# A nanobody against ribosome modulation factor

The binder covered a mostly helical surface of ribosome modulation factor from Paenarthrobacter, where acidic, aromatic and basic side chains lay close together beside a short loop. It was a nanobody of 124 residues. All structures and binding effects described here were computed, and none was measured.

Target sequence: MSPTLSNAEILRCQQEGYNAYLEGKQPRACPYKLGTPEGEAMGDAWFRGYAASKTDRAKANKASEQTGSQ

Starting nanobody: QVQLQESGGGLVQAGDSLRLSCAASGRTSSIYTVGWFRQAPGKEREFVAGIILSLGFTHYADFVKGRFTISRDNVKNTVYLQMNSLKPEDTAVYYCAATNKFSFSINAEKYNYWGQGTQVTVSS

Modelled complex:
């Protein structure tokens, strides 16, 4: 039975991943290690945030594409 | 639900290459990460490589040492494992597996969906 991350821990990891994309970091920047349930759960949250950030940026670029702001 | 079907296995000689395919069908929008596992006779199933589908981010087991490459074609809902410089030690049934998590796991029980497997046999 693996320990469950708190909602606060999940949100923190998601925000870290979201910000990592905005900062231009690559997916390998994820600090959470495979091999433990906690590390894998934190990694899941981090990559979800990273992917959401990428999606949000793509939508913003499409919305402003006639200005060329990206 | 999601169905996974592996193909591309066979009998080859040491040093040869093979490309395995894992075709996904059904509710493919519910899977985020695909992994390849292998199981040799008398051994436990072991992680080979994984890919996060939306990011193209990959991870490899240490024994791969650059010989295998995992890739994806999101239009065809297919994941590939290119296996180069094959050794007799690579002989195993190869399985693809999928999870609704964005994280890789070396633990097979973390994957929700499994294919039936494809045999790879490497003779010396």
């Amino acid at each position: 039975m693996s320990p469950t991350l708190s909602n606060a821990e999940i949100l923190r990891c998601q925000q870290e991943g979201y910000n990592a994309y905005l900062e231009g970091k690559q997916p390998r920047a994820c600090p959470y290690k495979l091999g433990t349930p906690e590390g894998e759960a934190m990694g899941d949250a981090w990559f979800r945030g990273y992917a959401a950030s990428k999606t949000d940026r793509a939508k913003a670029n499409k919305a402003s594409e006639q200005t060329g702001s990206q | 639900q999601v169905q996974l079907q592996e193909s591309g296995g066979g009998l080859v000689q040491a040093g040869d290459s093979l490309r395995l395919s894992c075709a996904a069908s059904g509710r493919t929008s519910s899977i985020y990460t695909v992994g390849w596992f292998r199981q040799a006779p008398g051994k436990e199933r072991e992680f080979v490589a994984g890919i996060i589908l939306s990011l193209g981010f990959t991870h490899y087991a240490d024994f791969v040492k650059g010989r295998f490459t995992i890739s994806r074609d999101n239009v065809k809902n297919t994941v590939y494992l290119q296996m180069n410089s094959l050794k007799p030690e690579d002989t195993a049934v190869y399985y693809c597996a999928a999870t609704n998590k964005f994280s890789f796991s070396i633990n097979a029980e973390k994957y929700n969906y499994w294919g039936q497997g494809t045999q790879v046999t490497v003779s010396s």

Residues are numbered sequentially along each chain, without an antibody numbering scheme. The starting sequence served as the first working design.

## CDR3 and the surface around the target's Asp44

In the first trial, Tyr32Lys + Ser54Gly + Ser103Pro, the binder was predicted to bind far more loosely. Its Tyr32 in CDR1 had only grazed the target's Arg48, and its Ser54 in CDR2 had brushed the target's Ala51 and Lys54. Ser103 in CDR3 had hydrogen-bonded to the backbone of the target's Glu40 and rested against Asp44. The variant had no reliable pose. Proline removes a hydroxyl and constrains the backbone, which may have hurt, but the mutations were not separated.

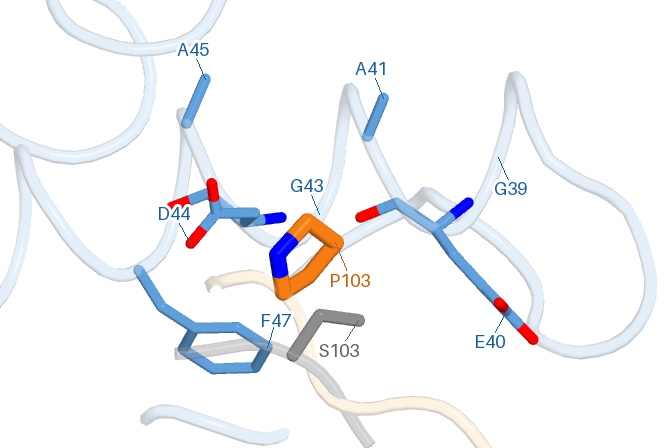
Ser103Pro, laid onto the earlier design's pose, is shown near the target's Glu40, Gly43 and Asp44, with the old side chain gray, the new one orange and target residues blue. Only one of the repeated predictions is pictured each time, with dashes for its possible hydrogen bonds; some don't hold up in repeat predictions, and the text doesn't count them.

Carrying Phe102His, the binder was expected to bind about as well as the working design, which was kept. This CDR3 phenylalanine had lain against the target's Phe47, Arg48 and Ala51, with a backbone hydrogen bond to Asp44. Histidine preserved all of this except the Ala51 contact, suggesting that a smaller, more polar ring could do much the same job.

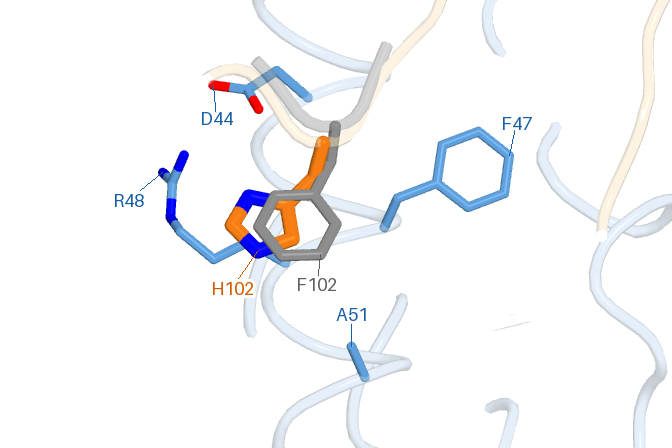
Phe102His is shown with the target's Asp44, Phe47, Arg48 and Ala51.

Swapping in Ser54Lys + Ser103His + Phe104Trp gave a much weaker predicted binder, and no credible complex. The mutations put a positive charge near the target's Lys54, replaced the serine that bonded to its Glu40, and enlarged the CDR3 ring lying on its Leu34. Repulsion and crowding were both plausible causes.

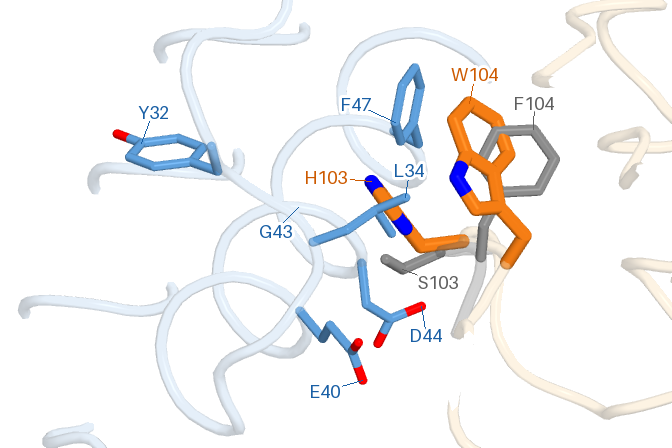
Ser103His and Phe104Trp are shown near the target's Leu34, Glu40, Asp44 and Phe47.

## CDR2 and the target's Phe47

The Ile52Ala substitution sharply reduced predicted affinity. The binder's Ile52 had sat against the target's Phe47, and with alanine there the nanobody could not be placed with confidence. Since nothing else changed, the isoleucine evidently mattered, probably by filling the space beside that ring or by supporting CDR2.

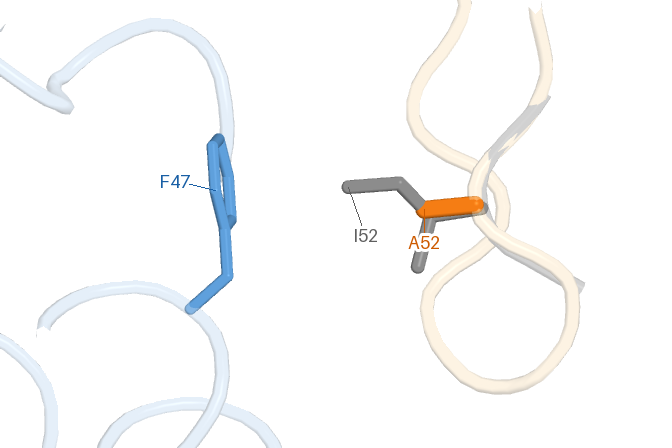
Ile52Ala, laid onto the earlier design's pose, is shown beside the target's Phe47.

Against the target, the Phe57Leu + His59Val + Phe104Asn form performed far worse in the predictions than the working design. The binder's Phe57 had covered the target's Pro27, Arg28 and Phe47, while His59 and Phe104 both touched its Leu34. No dependable pose remained. Exchanging all these rings for smaller side chains may have removed too much buried surface at once.

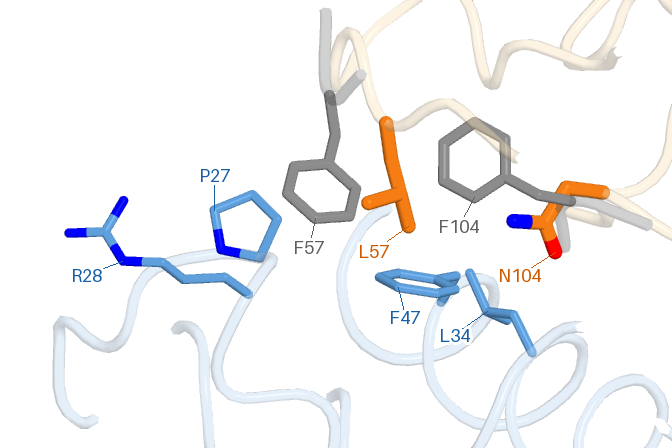
Phe57Leu and Phe104Asn are shown with the target's Pro27, Arg28, Leu34 and Phe47.

## CDR3 along the target's helix, from Glu40 to Ala51

Given Phe102Trp, the variant was expected to surpass the working design, and it took over that role. Tryptophan retained the backbone hydrogen bond to the target's Asp44 and the contacts with Phe47, Arg48 and Ala51, and now also leaned on Asp44. Next door, the binder's Ser103 gained a contact with the target's Gly43. The broader indole ring probably covered more of the helix face.

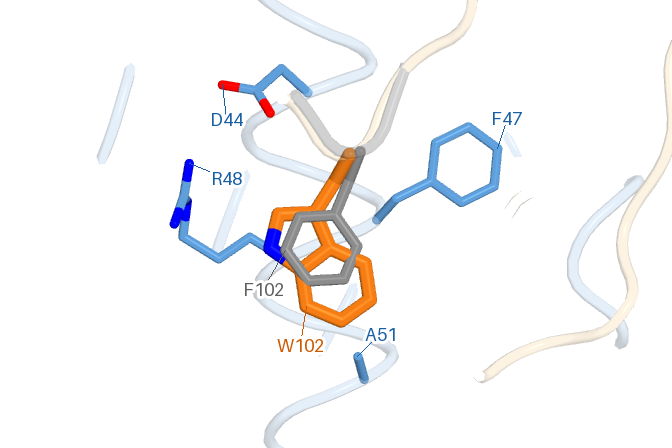
Phe102Trp is shown against the target's Asp44, Phe47, Arg48 and Ala51.

After Lys101Tyr + Trp102Phe + Ser105Lys, the modelled binding became far looser, and the pose was uncertain. The binder's Lys101 had rested on the target's Asp44, and its Ser105 had hydrogen-bonded to Glu40. Phenylalanine at 102 had been compatible with the starting complex, so suspicion fell mainly on the other mutations. One removed a positive charge beside an acid, and the other replaced a short hydrogen-bonding side chain with a long one.

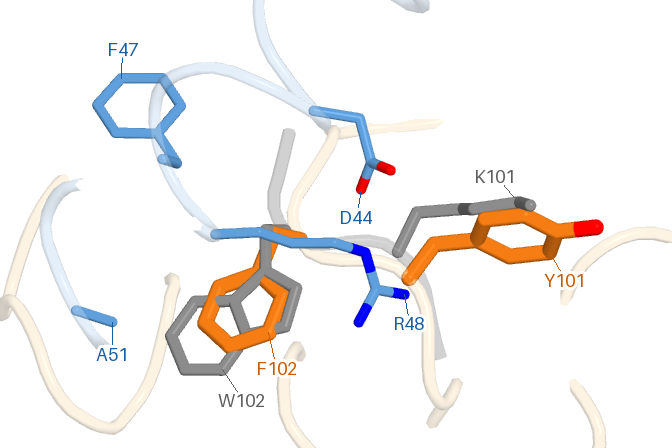
Trp102Phe and Lys101Tyr are shown near the target's Asp44, Phe47 and Arg48.

With Trp102Lys + Ser103Ala + Ser105Arg, the binder was computed to bind much worse than the working design and had no convincing placement. It gave up the ring on the target's Phe47, Arg48 and Ala51, the serine against Gly43 and Asp44, and the hydroxyl bonded to Glu40. Positive charge might seem a natural match for those acids, but here it evidently did not make up for the losses.

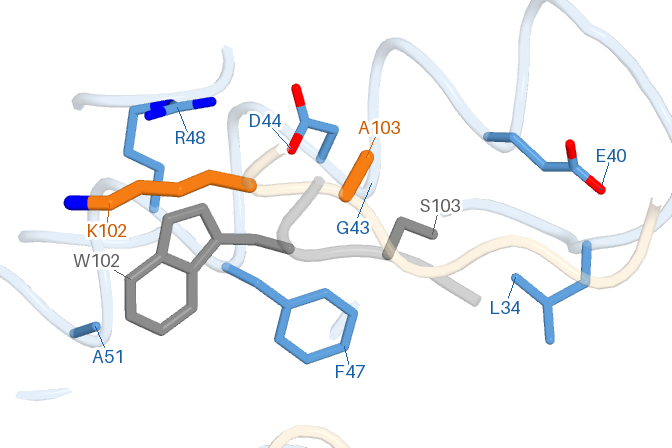
Trp102Lys and Ser103Ala, laid onto the earlier design's pose, are shown with the target's Glu40, Asp44, Phe47 and Arg48.

Introducing Ser103Thr left an about equally good predicted binder, and the mutation was not adopted. Serine had contacted the target's Gly43 and Asp44, and threonine, with its extra methyl group, also reached Glu40 and Phe47. There was apparently room for the branch, though the added contact brought no clear benefit.

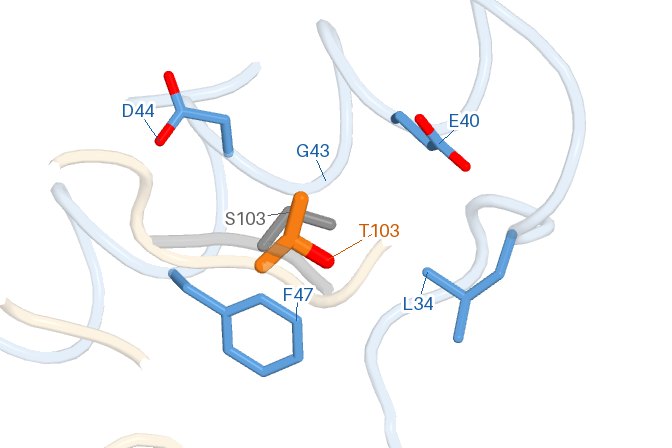
Ser103Thr is shown among the target's Glu40, Gly43, Asp44 and Phe47.

## Both loops around the target's Phe47

The Ile52Tyr substitution greatly lowered computed affinity. Where isoleucine had met the target's Phe47, tyrosine left no trustworthy pose. Rings often stack well, but this one may have been too bulky or too polar. Taken with the alanine result, it suggested a snug site suited to a medium-sized aliphatic side chain.

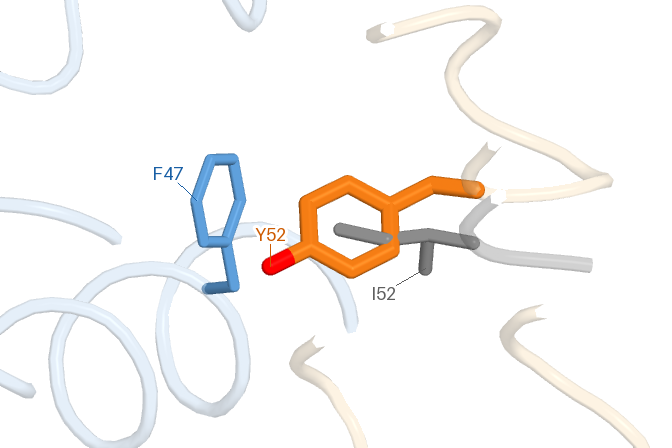
Ile52Tyr is shown next to the target's Phe47.

The Phe57Tyr + Trp102Phe + Ser103Arg form was predicted to perform on a par with the working design, which stayed in place. Tyr57 covered the target's Pro27, Arg28 and Phe47 just as phenylalanine had. Phe102 lost the indole's packing against Asp44 but kept the backbone hydrogen bond. Arg103 retained serine's contacts, extended to the target's Leu34 and Phe47, and hydrogen-bonded to the backbone of its Tyr32. The binder's Leu55 also reached Phe47, and its Asn100 gained a backbone hydrogen bond to Arg48. These additions may have offset the smaller ring at 102.

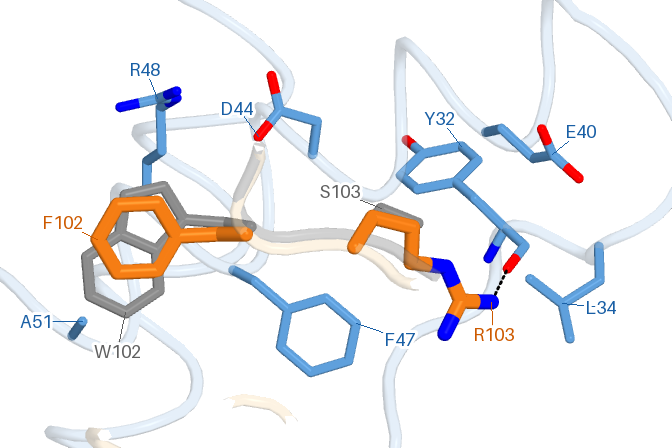
Ser103Arg and Trp102Phe are shown with the target's Tyr32, Leu34, Asp44, Phe47 and Arg48.

With Trp102Asn, the variant was expected to fall far short of the working design. Tryptophan had spread across the target's Asp44, Phe47, Arg48 and Ala51, whereas asparagine gave no well-defined complex. Polarity alone was an unlikely cause, since histidine had been tolerated. The position seemed to need a flat aromatic ring.

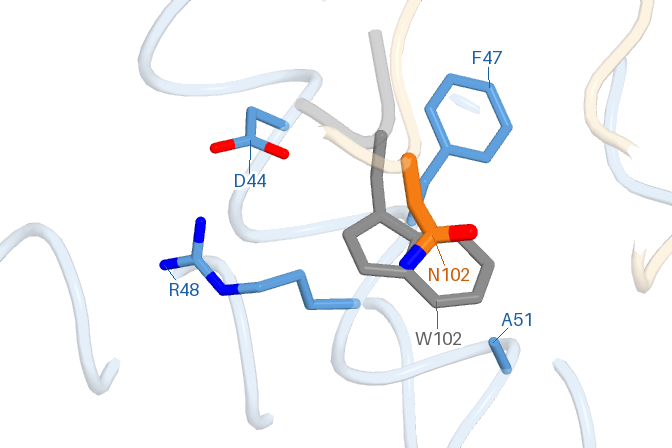
Trp102Asn is shown near the target's Asp44, Phe47, Arg48 and Ala51.

## The flanks, at the target's Leu34 and Lys54

After Leu55Met + Ser103Leu + Phe104Ala, predicted binding was much looser, with no settled pose. Leu55 in CDR2 had lain on the target's Tyr50 and Ala51, Ser103 on Gly43 and Asp44, and Phe104 on Leu34. A purely hydrophobic side chain beside Asp44 or the lost cover on Leu34 could have been responsible, and an effect of the more flexible methionine could not be excluded.

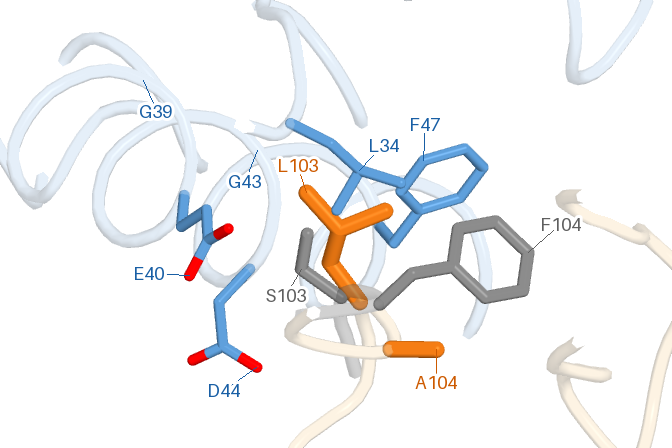
Ser103Leu and Phe104Ala are shown with the target's Leu34, Gly43 and Asp44.

Carrying Ser54Glu + Ser103Thr + Phe104Arg, the binder was predicted to bind better, and this became the working design. The pose shifted. The binder's Glu54 made a backbone hydrogen bond with the target's Lys54, which serine had hardly touched, and Thr103 hydrogen-bonded to Asp44 where serine had only rested against it. Arg104 kept the Leu34 contact, added Phe47, and hydrogen-bonded to the backbone of the target's Tyr32. Arginine suits such a spot because its stem can lie on hydrophobic groups while its tip reaches a carbonyl.

Further along CDR3, Lys110 formed salt bridges with the target's Glu40 and Asp44. In exchange, the binder's His59 left Leu34, Lys101 left Asp44, and Trp102 lost its backbone hydrogen bond to Asp44. Threonine alone had been neutral, so the gain presumably depended on one or both of the other mutations, perhaps through the new seating.

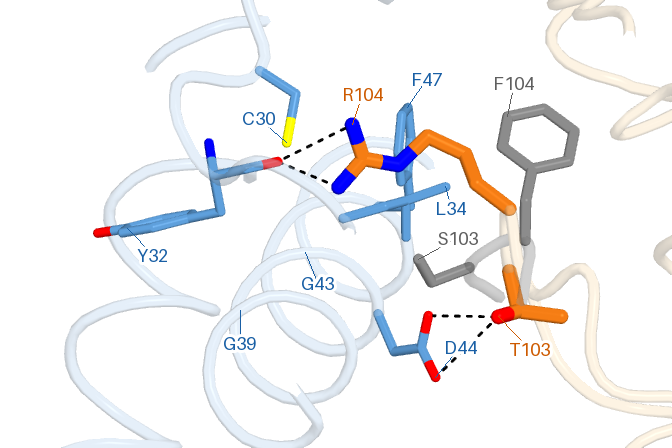
Phe104Arg and Ser103Thr are shown with the target's Tyr32, Leu34, Asp44 and Phe47.

## The patch around the target's Phe47 and Ala51

Swapping in Trp102His made a stronger predicted binder, and the mutation was carried forward. Histidine touched the target's Phe47, Arg48 and Ala51 just as tryptophan had, and the binder's Glu54 gained a contact with Ala51. These contacts did not fully explain the gain. Histidine had offered no advantage in the starting design, so the smaller ring may have fitted the shifted pose better.

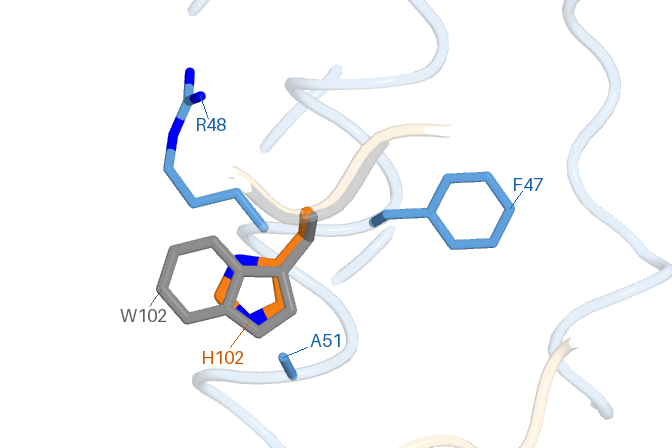
Trp102His is shown against the target's Phe47, Arg48 and Ala51.

The Ile52Val + Leu55Phe + Phe57Ala substitutions cut modelled affinity severely and left the pose in doubt. They shortened the side chain on the target's Phe47, enlarged the one on Tyr50 and Ala51, and removed the ring covering Pro27, Arg28 and Phe47. This probably disrupted the hydrophobic face of CDR2, though no single mutation could be blamed.

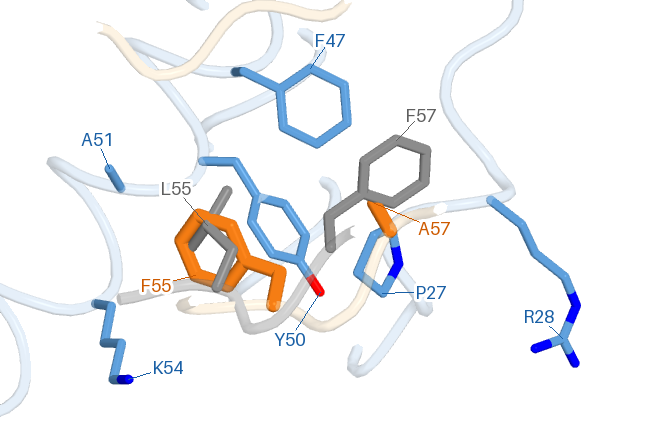
Leu55Phe and Phe57Ala are shown near the target's Pro27, Arg28, Phe47, Tyr50 and Ala51.

## The whole interface

The best design differed from the start by Ser54Glu + Phe102His + Ser103Thr + Phe104Arg. It was predicted to bind far better than the starting nanobody, and its interface was modelled with confidence.

Final sequence: QVQLQESGGGLVQAGDSLRLSCAASGRTSSIYTVGWFRQAPGKEREFVAGIILELGFTHYADFVKGRFTISRDNVKNTVYLQMNSLKPEDTAVYYCAATNKHTRSINAEKYNYWGQGTQVTVSS

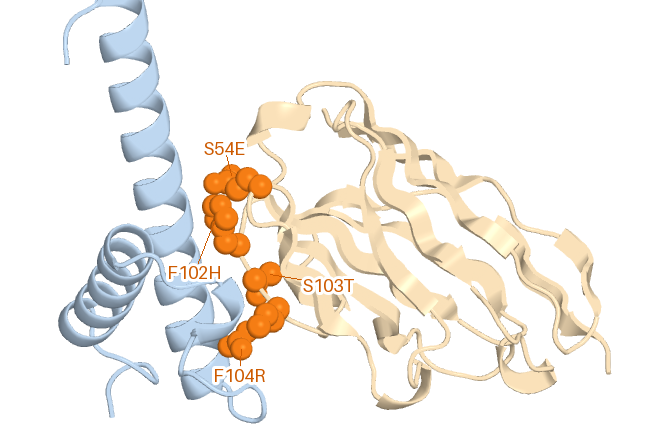
The final complex is shown with the target pale blue, the binder pale orange and the side chains that differ from the start as orange spheres.

The predictions favored a binder that surrounded the target's Phe47. In CDR2, that meant isoleucine at 52 and an aromatic ring at 57, with Leu55 alongside on the target's Tyr50 and Ala51. In CDR3, position 102 needed a ring against the target's Phe47, Arg48 and Ala51, and the preferred size depended on the rest of the design.

Around that core, the predictions favored polar partners. The binder's Thr103 and Ser105 hydrogen-bonded to the target's Asp44 and Glu40 respectively, and Lys110 paired with both. Arg104 reached the backbone of the target's Tyr32, and Glu54 met the target's Lys54, although neither mutation was tested alone.

The clearest things to avoid were alanine or tyrosine at binder position 52 and asparagine at 102. Removing the ring at 57 or putting a long basic residue at 105 also accompanied large predicted losses, but only in combination with other mutations.